# Substitutions in a nanobody against NapD

The target is NapD from Burkholderiales, a chaperone for periplasmic nitrate reductase. The site is a face of beta strands with neighbouring loops, including the N-terminal segment.

Target sequence: MTLPPTSGSSPPAELAPEIHIAGVLVHCRPAALARVERSVAALERAEPFQSSDDGKLVVVVESASSAGVVETIDAMRELPGVLDVSLVYQHAEPASSLEQEIDP

Starting nanobody: QVQLQESGGGLVQAGGSLRLSCAASGSTYLIVLMGWYRQAPGKQRELVAVIGLGEINYADSVKGRFTISRDNAKNTVYLQMDSLRPEDTAVYYCNAQTFPNLNEHYWGQGTQVTVSS

This is the structural model for those sequences.
Amino acid sequence: MTLPPTSGSSPPAELAPEIHIAGVLVHCRPAALARVERSVAALERAEPFQSSDDGKLVVVVESASSAGVVETIDAMRELPGVLDVSLVYQHAEPASSLEQEIDP
Amino acid sequence: QVQLQESGGGLVQAGGSLRLSCAASGSTYLIVLMGWYRQAPGKQRELVAVIGLGEINYADSVKGRFTISRDNAKNTVYLQMDSLRPEDTAVYYCNAQTFPNLNEHYWGQGTQVTVSS
Repeated sequence: MTLPPTSGSSPPAELAPEIHIAGVLVHCRPAALARVERSVAALERAEPFQSSDDGKLVVVVESASSAGVVETIDAMRELPGVLDVSLVYQHAEPASSLEQEIDP
Repeated sequence: QVQLQESGGGLVQAGGSLRLSCAASGSTYLIVLMGWYRQAPGKQRELVAVIGLGEINYADSVKGRFTISRDNAKNTVYLQMDSLRPEDTAVYYCNAQTFPNLNEHYWGQGTQVTVSS
């Protein structure tokens, strides 16, 4: 499931300088929260952000592509103890905007 | 909310190096994107580099010469600037974007970098 391209075995994608950020809500039973949080933290593209005692965990997912975000969400749905995974927020920082000037 | 403090600017000869630092404080949210922008006299502010939680992008004009990095425990971003050229002369601004409202940009006050030929 987690088969991202290895940087050492193929040429880097010179045309993929986007940063995709997703906010994801993971729901699990409260008793499983610690296990689920550890499992999410072990995923390559995910970082737990906040949790609540009622079994809700907010996870930030980051990838160079929207496909990587989807793959990570799918991986979270398969983790033991996870009841539901919902995409709450999505942001993309495209390569063309990285070269554009910004006034404060 | 988020307060950004740059340091490390100064005067350097062409071919030299500088390292900029920017520390973020006051945030109760996750700082997801941190970056460096620059503005030369008479020009618009432009992106230099941005770093997320693991992804990094650079402007073409600085690739291979500048390296961005971050220390998440300290909410600090660094810009190592090598092989400096006079055209790199600018005020360099730190930028942060927090989750969940990534459209909001937080800015430092800027630090001057001057590269003499």

All structures here are computed, and every gain, loss or tie in binding is a calculated judgement rather than a measurement. Numbering runs sequentially along each chain, not by an antibody scheme. Each step makes substitutions in the parent, the best binder so far.

## Step 1: G52D and P100L

Binder G52 in CDR2 grazes target I19 and E62, and P100 in CDR3 grazes target Y89. For binding, do we keep or toss this pair?

Prediction: Toss; binding worsens greatly. No reliable pose emerges. Aspartate might repel target E62, or losing proline might loosen CDR3, but neither is tested alone.

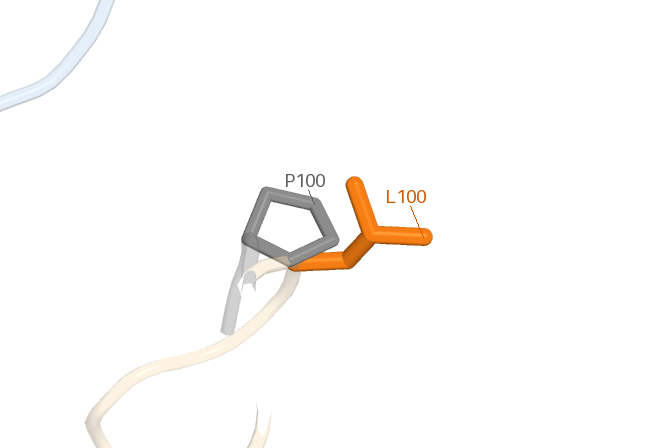
P100L overlaid on the earlier pose, with the old side chain gray and the new orange; target residues, blue in close-ups, are too distant to appear. Throughout, dashed lines are the polar contacts of just the one model drawn; the text follows the consensus of the predictions, so the two can differ.

## Step 2: N57V

Binder N57 in CDR2 rests against target P17 and hydrogen-bonds to its backbone. Is the effect of valine on affinity positive, negative or null?

Prediction: Positive. V57 gives up the hydrogen bond but touches target P17, E18 and I19, and this broader nonpolar contact probably more than compensates. The variant becomes the parent.

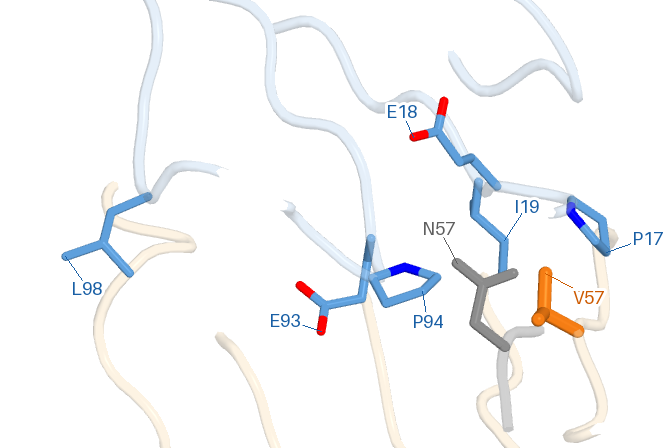
N57V with target P17, E18 and I19.

## Step 3: E55L and Q97R

Binder E55 in CDR2 lies against target I19, E62, S63 and A64, close to E62's negative charge. Q97 in CDR3 hydrogen-bonds to target E93. How does binding shift, if at all?

Prediction: Upward. In an altered pose, L55 keeps those contacts without the repulsion, and R97 forms a salt bridge with target E93. Either could help on this acidic surface, and both carry forward.

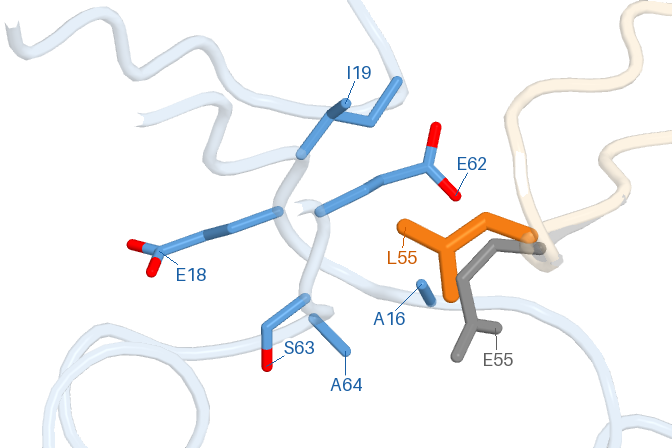
E55L with target I19, E62, S63 and A64, the old binder overlaid on the new pose.

## Step 4: L30G

Binder L30 in CDR1 sits against target E47, F49 and V60. Keep or toss the glycine?

Prediction: Toss; binding worsens greatly. G30 only brushes target F49. Binder Y29 picks up contact with that ring, but in this parent it apparently cannot replace the leucine.

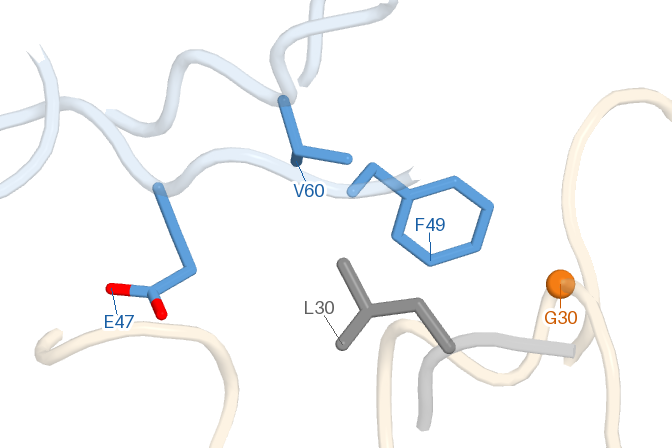
L30G with target E47, F49 and V60.

## Step 5: L55H

Binder L55 contacts target I19, E62, S63 and A64, and its backbone hydrogen-bonds to E62. Is histidine's effect positive, negative or null?

Prediction: Negative. The pose moves, and H55 trades packing against target E62 for another hydrogen bond to it. A polar ring seems to fit here less well than leucine.

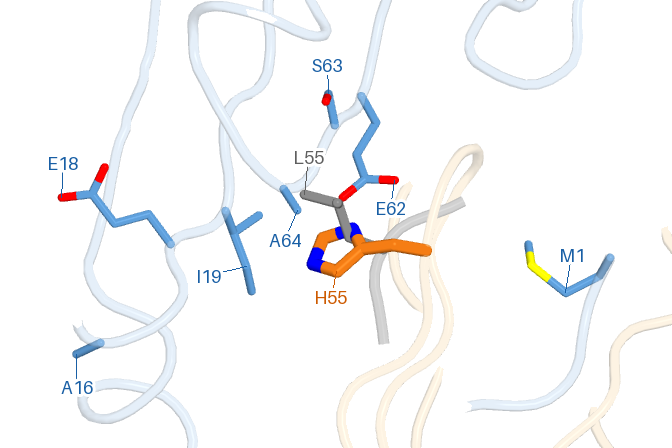
L55H with target I19, E62, S63 and A64.

## Step 6: G52L and L55I

Binder G52 grazes target E62, while L55 reaches target I19 and E62 through A64. Which way does binding move, if any?

Prediction: Sharply downward. I55 retains only target S63 and A64, and L52 makes only glancing contacts. The backbones of binder residues 54 and 55 both lose their hydrogen bonds to target E62. Bulk at 52 or branching at 55 may distort the loop.

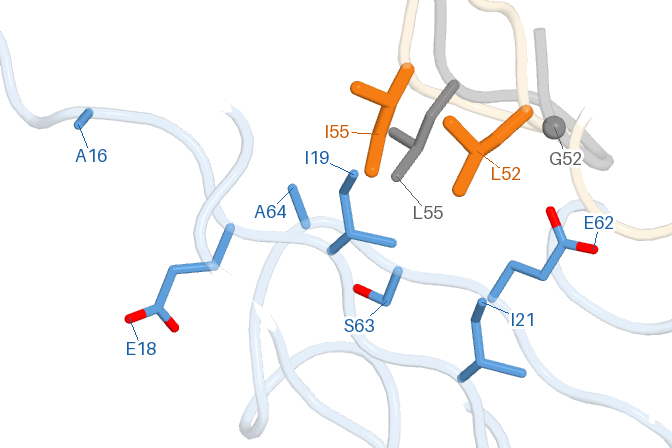
G52L and L55I with target I19, I21, E62, S63 and A64.

## Step 7: L30G, G54R and T98R

Binder L30 contacts target E47, F49 and V60. The backbone of G54 in CDR2 hydrogen-bonds to target E62, and T98 in CDR3 has no lasting contact. Keep or toss the trio?

Prediction: Keep; binding improves, and all three enter the parent. The pose changes, and R54 adds a backbone-to-backbone hydrogen bond with target E14. G30 hardly touches the target, but binder Y29 packs against target F49 and bonds to its backbone. R98 makes no lasting contact.

Since L30G alone was predicted to hurt, the arginines presumably compensate, perhaps through the new pose or attraction to an acidic target. Their contributions cannot be separated.

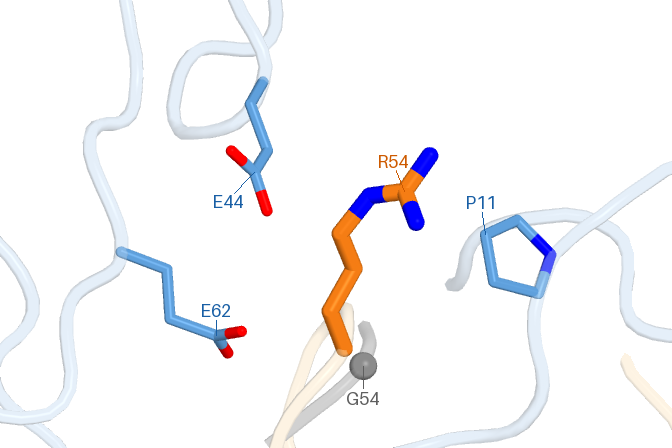
G54R with target P11, E44 and E62, the old binder overlaid on the new pose.

## Step 8: L102S

Binder L102 in CDR3 nestles against target I21, Y89 and H91. Is serine's effect positive, negative or null?

Prediction: Strongly negative. S102 touches target H91 and makes a backbone hydrogen bond to Y89, but packing against I21 and Y89 disappears and the pose moves. Serine is probably too small and polar for this patch.

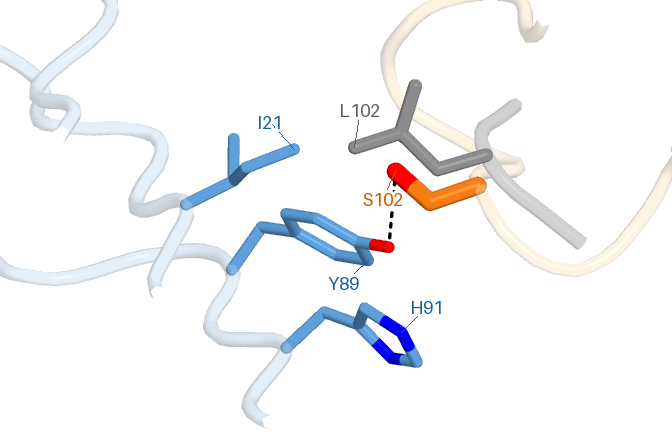
L102S with target I21, Y89 and H91.

## Step 9: F99Q and L102H

Binder F99 in CDR3 spans target G23, F49, V58, V60 and Y89, and L102 covers target I21, Y89 and H91. How does binding respond?

Prediction: It shifts far downward. In a changed pose, Q99 touches only target I21, and H102 only target H91. Polar side chains likely suit this largely hydrophobic face poorly.

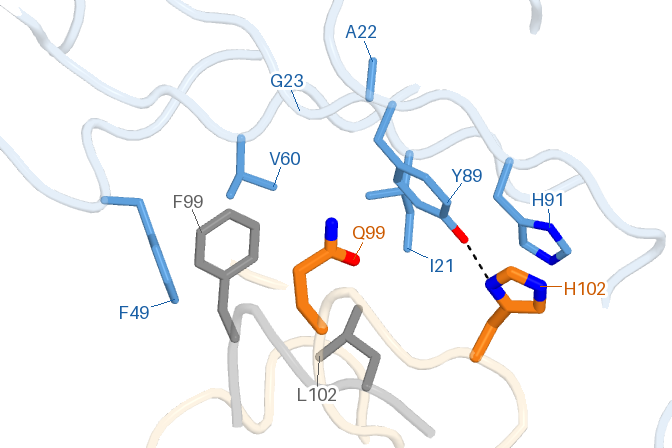
F99Q and L102H with target I21, G23, F49, V60, Y89 and H91.

## Step 10: R54T and Y58F

Binder R54 bonds through its backbone to target E14 and E62. Y58, also in CDR2, touches target L15. Keep or toss?

Prediction: Toss; binding worsens. T54 gains contact with target E44 and another hydrogen bond to E62, but loses E14, while F58 leaves L15. Binder I56 also loses its backbone bond to target A16 as the pose moves. A looser hold on the N-terminal segment may be the cost.

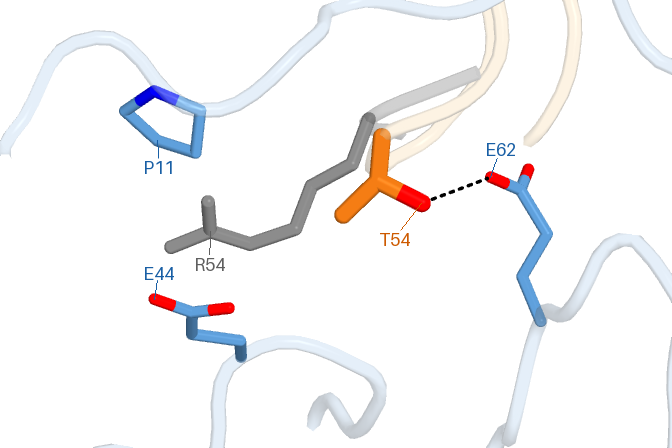
R54T with target P11, E44 and E62.

## Step 11: M34R and R54F

Binder M34 in CDR1 has no lasting target contact, and R54 makes backbone bonds to target E14 and E62. Is the effect positive, negative or null?

Prediction: Roughly null, so the parent stays. F54 preserves both bonds and packs against target R45, A46 and E62, while R34 makes no lasting contact. Backbone bonding may matter more than charge at 54, although R34 could offset the lost charge.

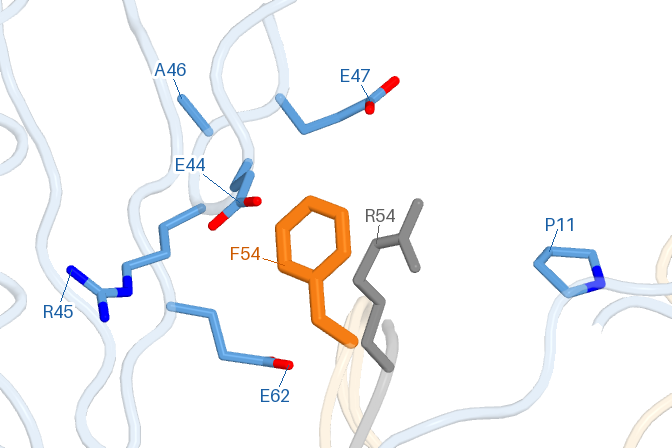
R54F with target E44, R45, A46, E47 and E62.

## Step 12: F99A

Binder F99 covers target G23, F49, V58, V60 and Y89. Does alanine shift binding?

Prediction: Yes, downward. A99 reaches only target Y89, the pose moves, and binder Y29 loses target F49. The large ring probably fills space that a methyl group cannot.

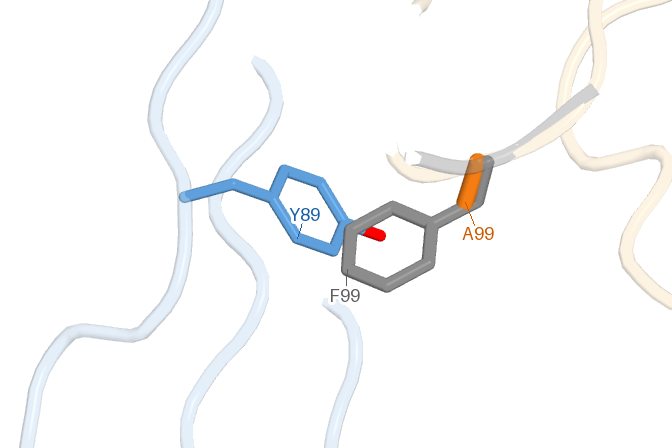
F99A with target Y89, the old binder overlaid on the new pose.

## Step 13: L33I, F99L and L102F

Binder L33 in CDR1 touches target I19, I21 and E93. F99 covers the patch around target F49 and V60, and L102 meets target I21, Y89 and H91. Keep or toss?

Prediction: Toss; binding worsens greatly. F102 keeps leucine's partners, but I33 retains only target I21, and L99 only target F49. All three remain hydrophobic, suggesting that shape matters too.

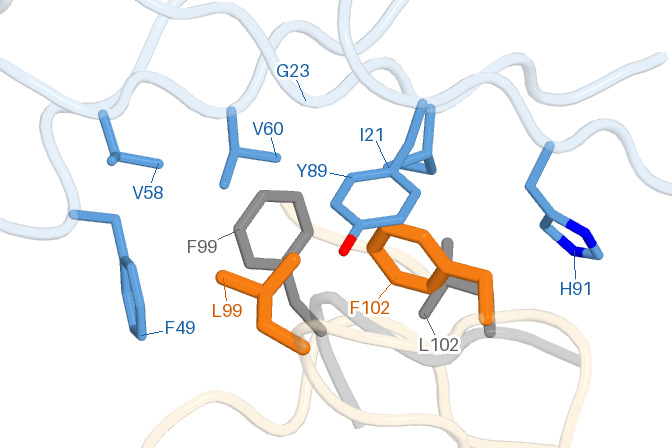
F99L and L102F with target I21, F49, V60, Y89 and H91.

## Step 14: I31L, L33K and F99I

Binder I31 in CDR1 grazes target L3, L33 touches target I19, I21 and E93, and F99 covers the patch around target F49. Is the effect positive, negative or null?

Prediction: Strongly negative. With no reliable pose, contacts cannot explain the result. Placing a charge beside two target isoleucines and removing the ring at 99 are both plausible causes.

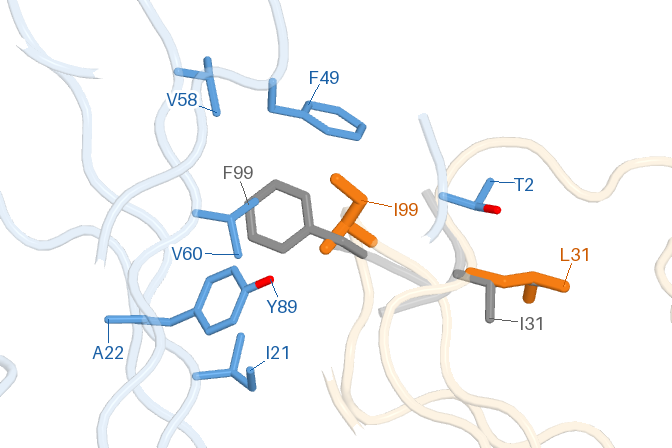
I31L and F99I overlaid on the earlier pose, with target T2, I21, F49, V58, V60 and Y89.

## Step 15: L55A and V57D

Binder L55 now touches target E14, A16, I19 and E62 through A64. V57 lies along target P17, E18 and I19. How does binding shift, if at all?

Prediction: Far downward. A55 keeps only target I19 and E62, and D57 only target P17. The pose moves and CDR2's backbone bonds to target E14 vanish. Lost packing and a negative charge near target E18 may both contribute.

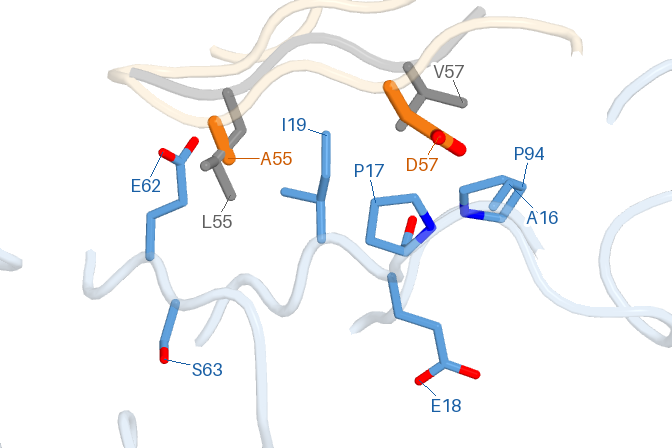
L55A and V57D with target A16, P17, E18, I19, E62 and S63.

## Step 16: I56T and L102M

Binder I56 in CDR2 touches target A13 and pairs with the backbone of E14 and A16. L102 contacts target I21, Y89 and H91. Keep or toss?

Prediction: Either; binding is about the same, and the parent stays. T56 preserves the pairing and trades target A13 for another hydrogen bond to E14's backbone. M102 keeps all three partners, so methionine seems a workable stand-in.

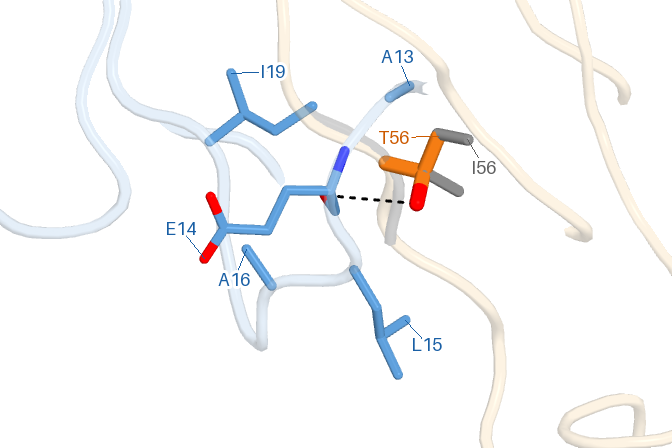
I56T with target A13, E14, L15 and A16.

## The resulting design

The best design comes from step 7 and carries L30G, G54R, E55L, N57V, Q97R and T98R. Its modelled interface is confident, and it is predicted to bind far better than the start.

Final nanobody: QVQLQESGGGLVQAGGSLRLSCAASGSTYGIVLMGWYRQAPGKQRELVAVIGLRLIVYADSVKGRFTISRDNAKNTVYLQMDSLRPEDTAVYYCNARRFPNLNEHYWGQGTQVTVSS

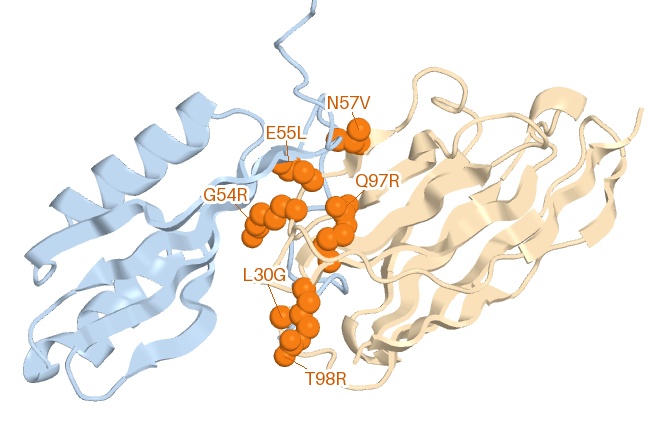
The final complex, with the target pale blue, the binder pale orange and substituted side chains as orange spheres.

## What NapD wants from a binder

On the strand face, the predictions favor phenylalanine at binder 99, over target G23, F49, V58, V60 and Y89. Binder 102 suits a sizeable nonpolar side chain, such as leucine or methionine, against target I21, Y89 and H91.

In CDR2, they favor leucine at 55 and valine at 57 around target I19, with backbone bonds from 54–56 to target E14, A16 and E62. Side chains at 54 and 56 appear more adaptable, provided those bonds survive. Arginine at binder 97 complements target E93, although it is never tested alone.

The predictions argue against small or polar residues at binder 99 and 102, and against removing L30 without compensating changes. Evidence from combined substitutions also cautions against replacing G52 or L33, and against acidic side chains near target E18 and E62.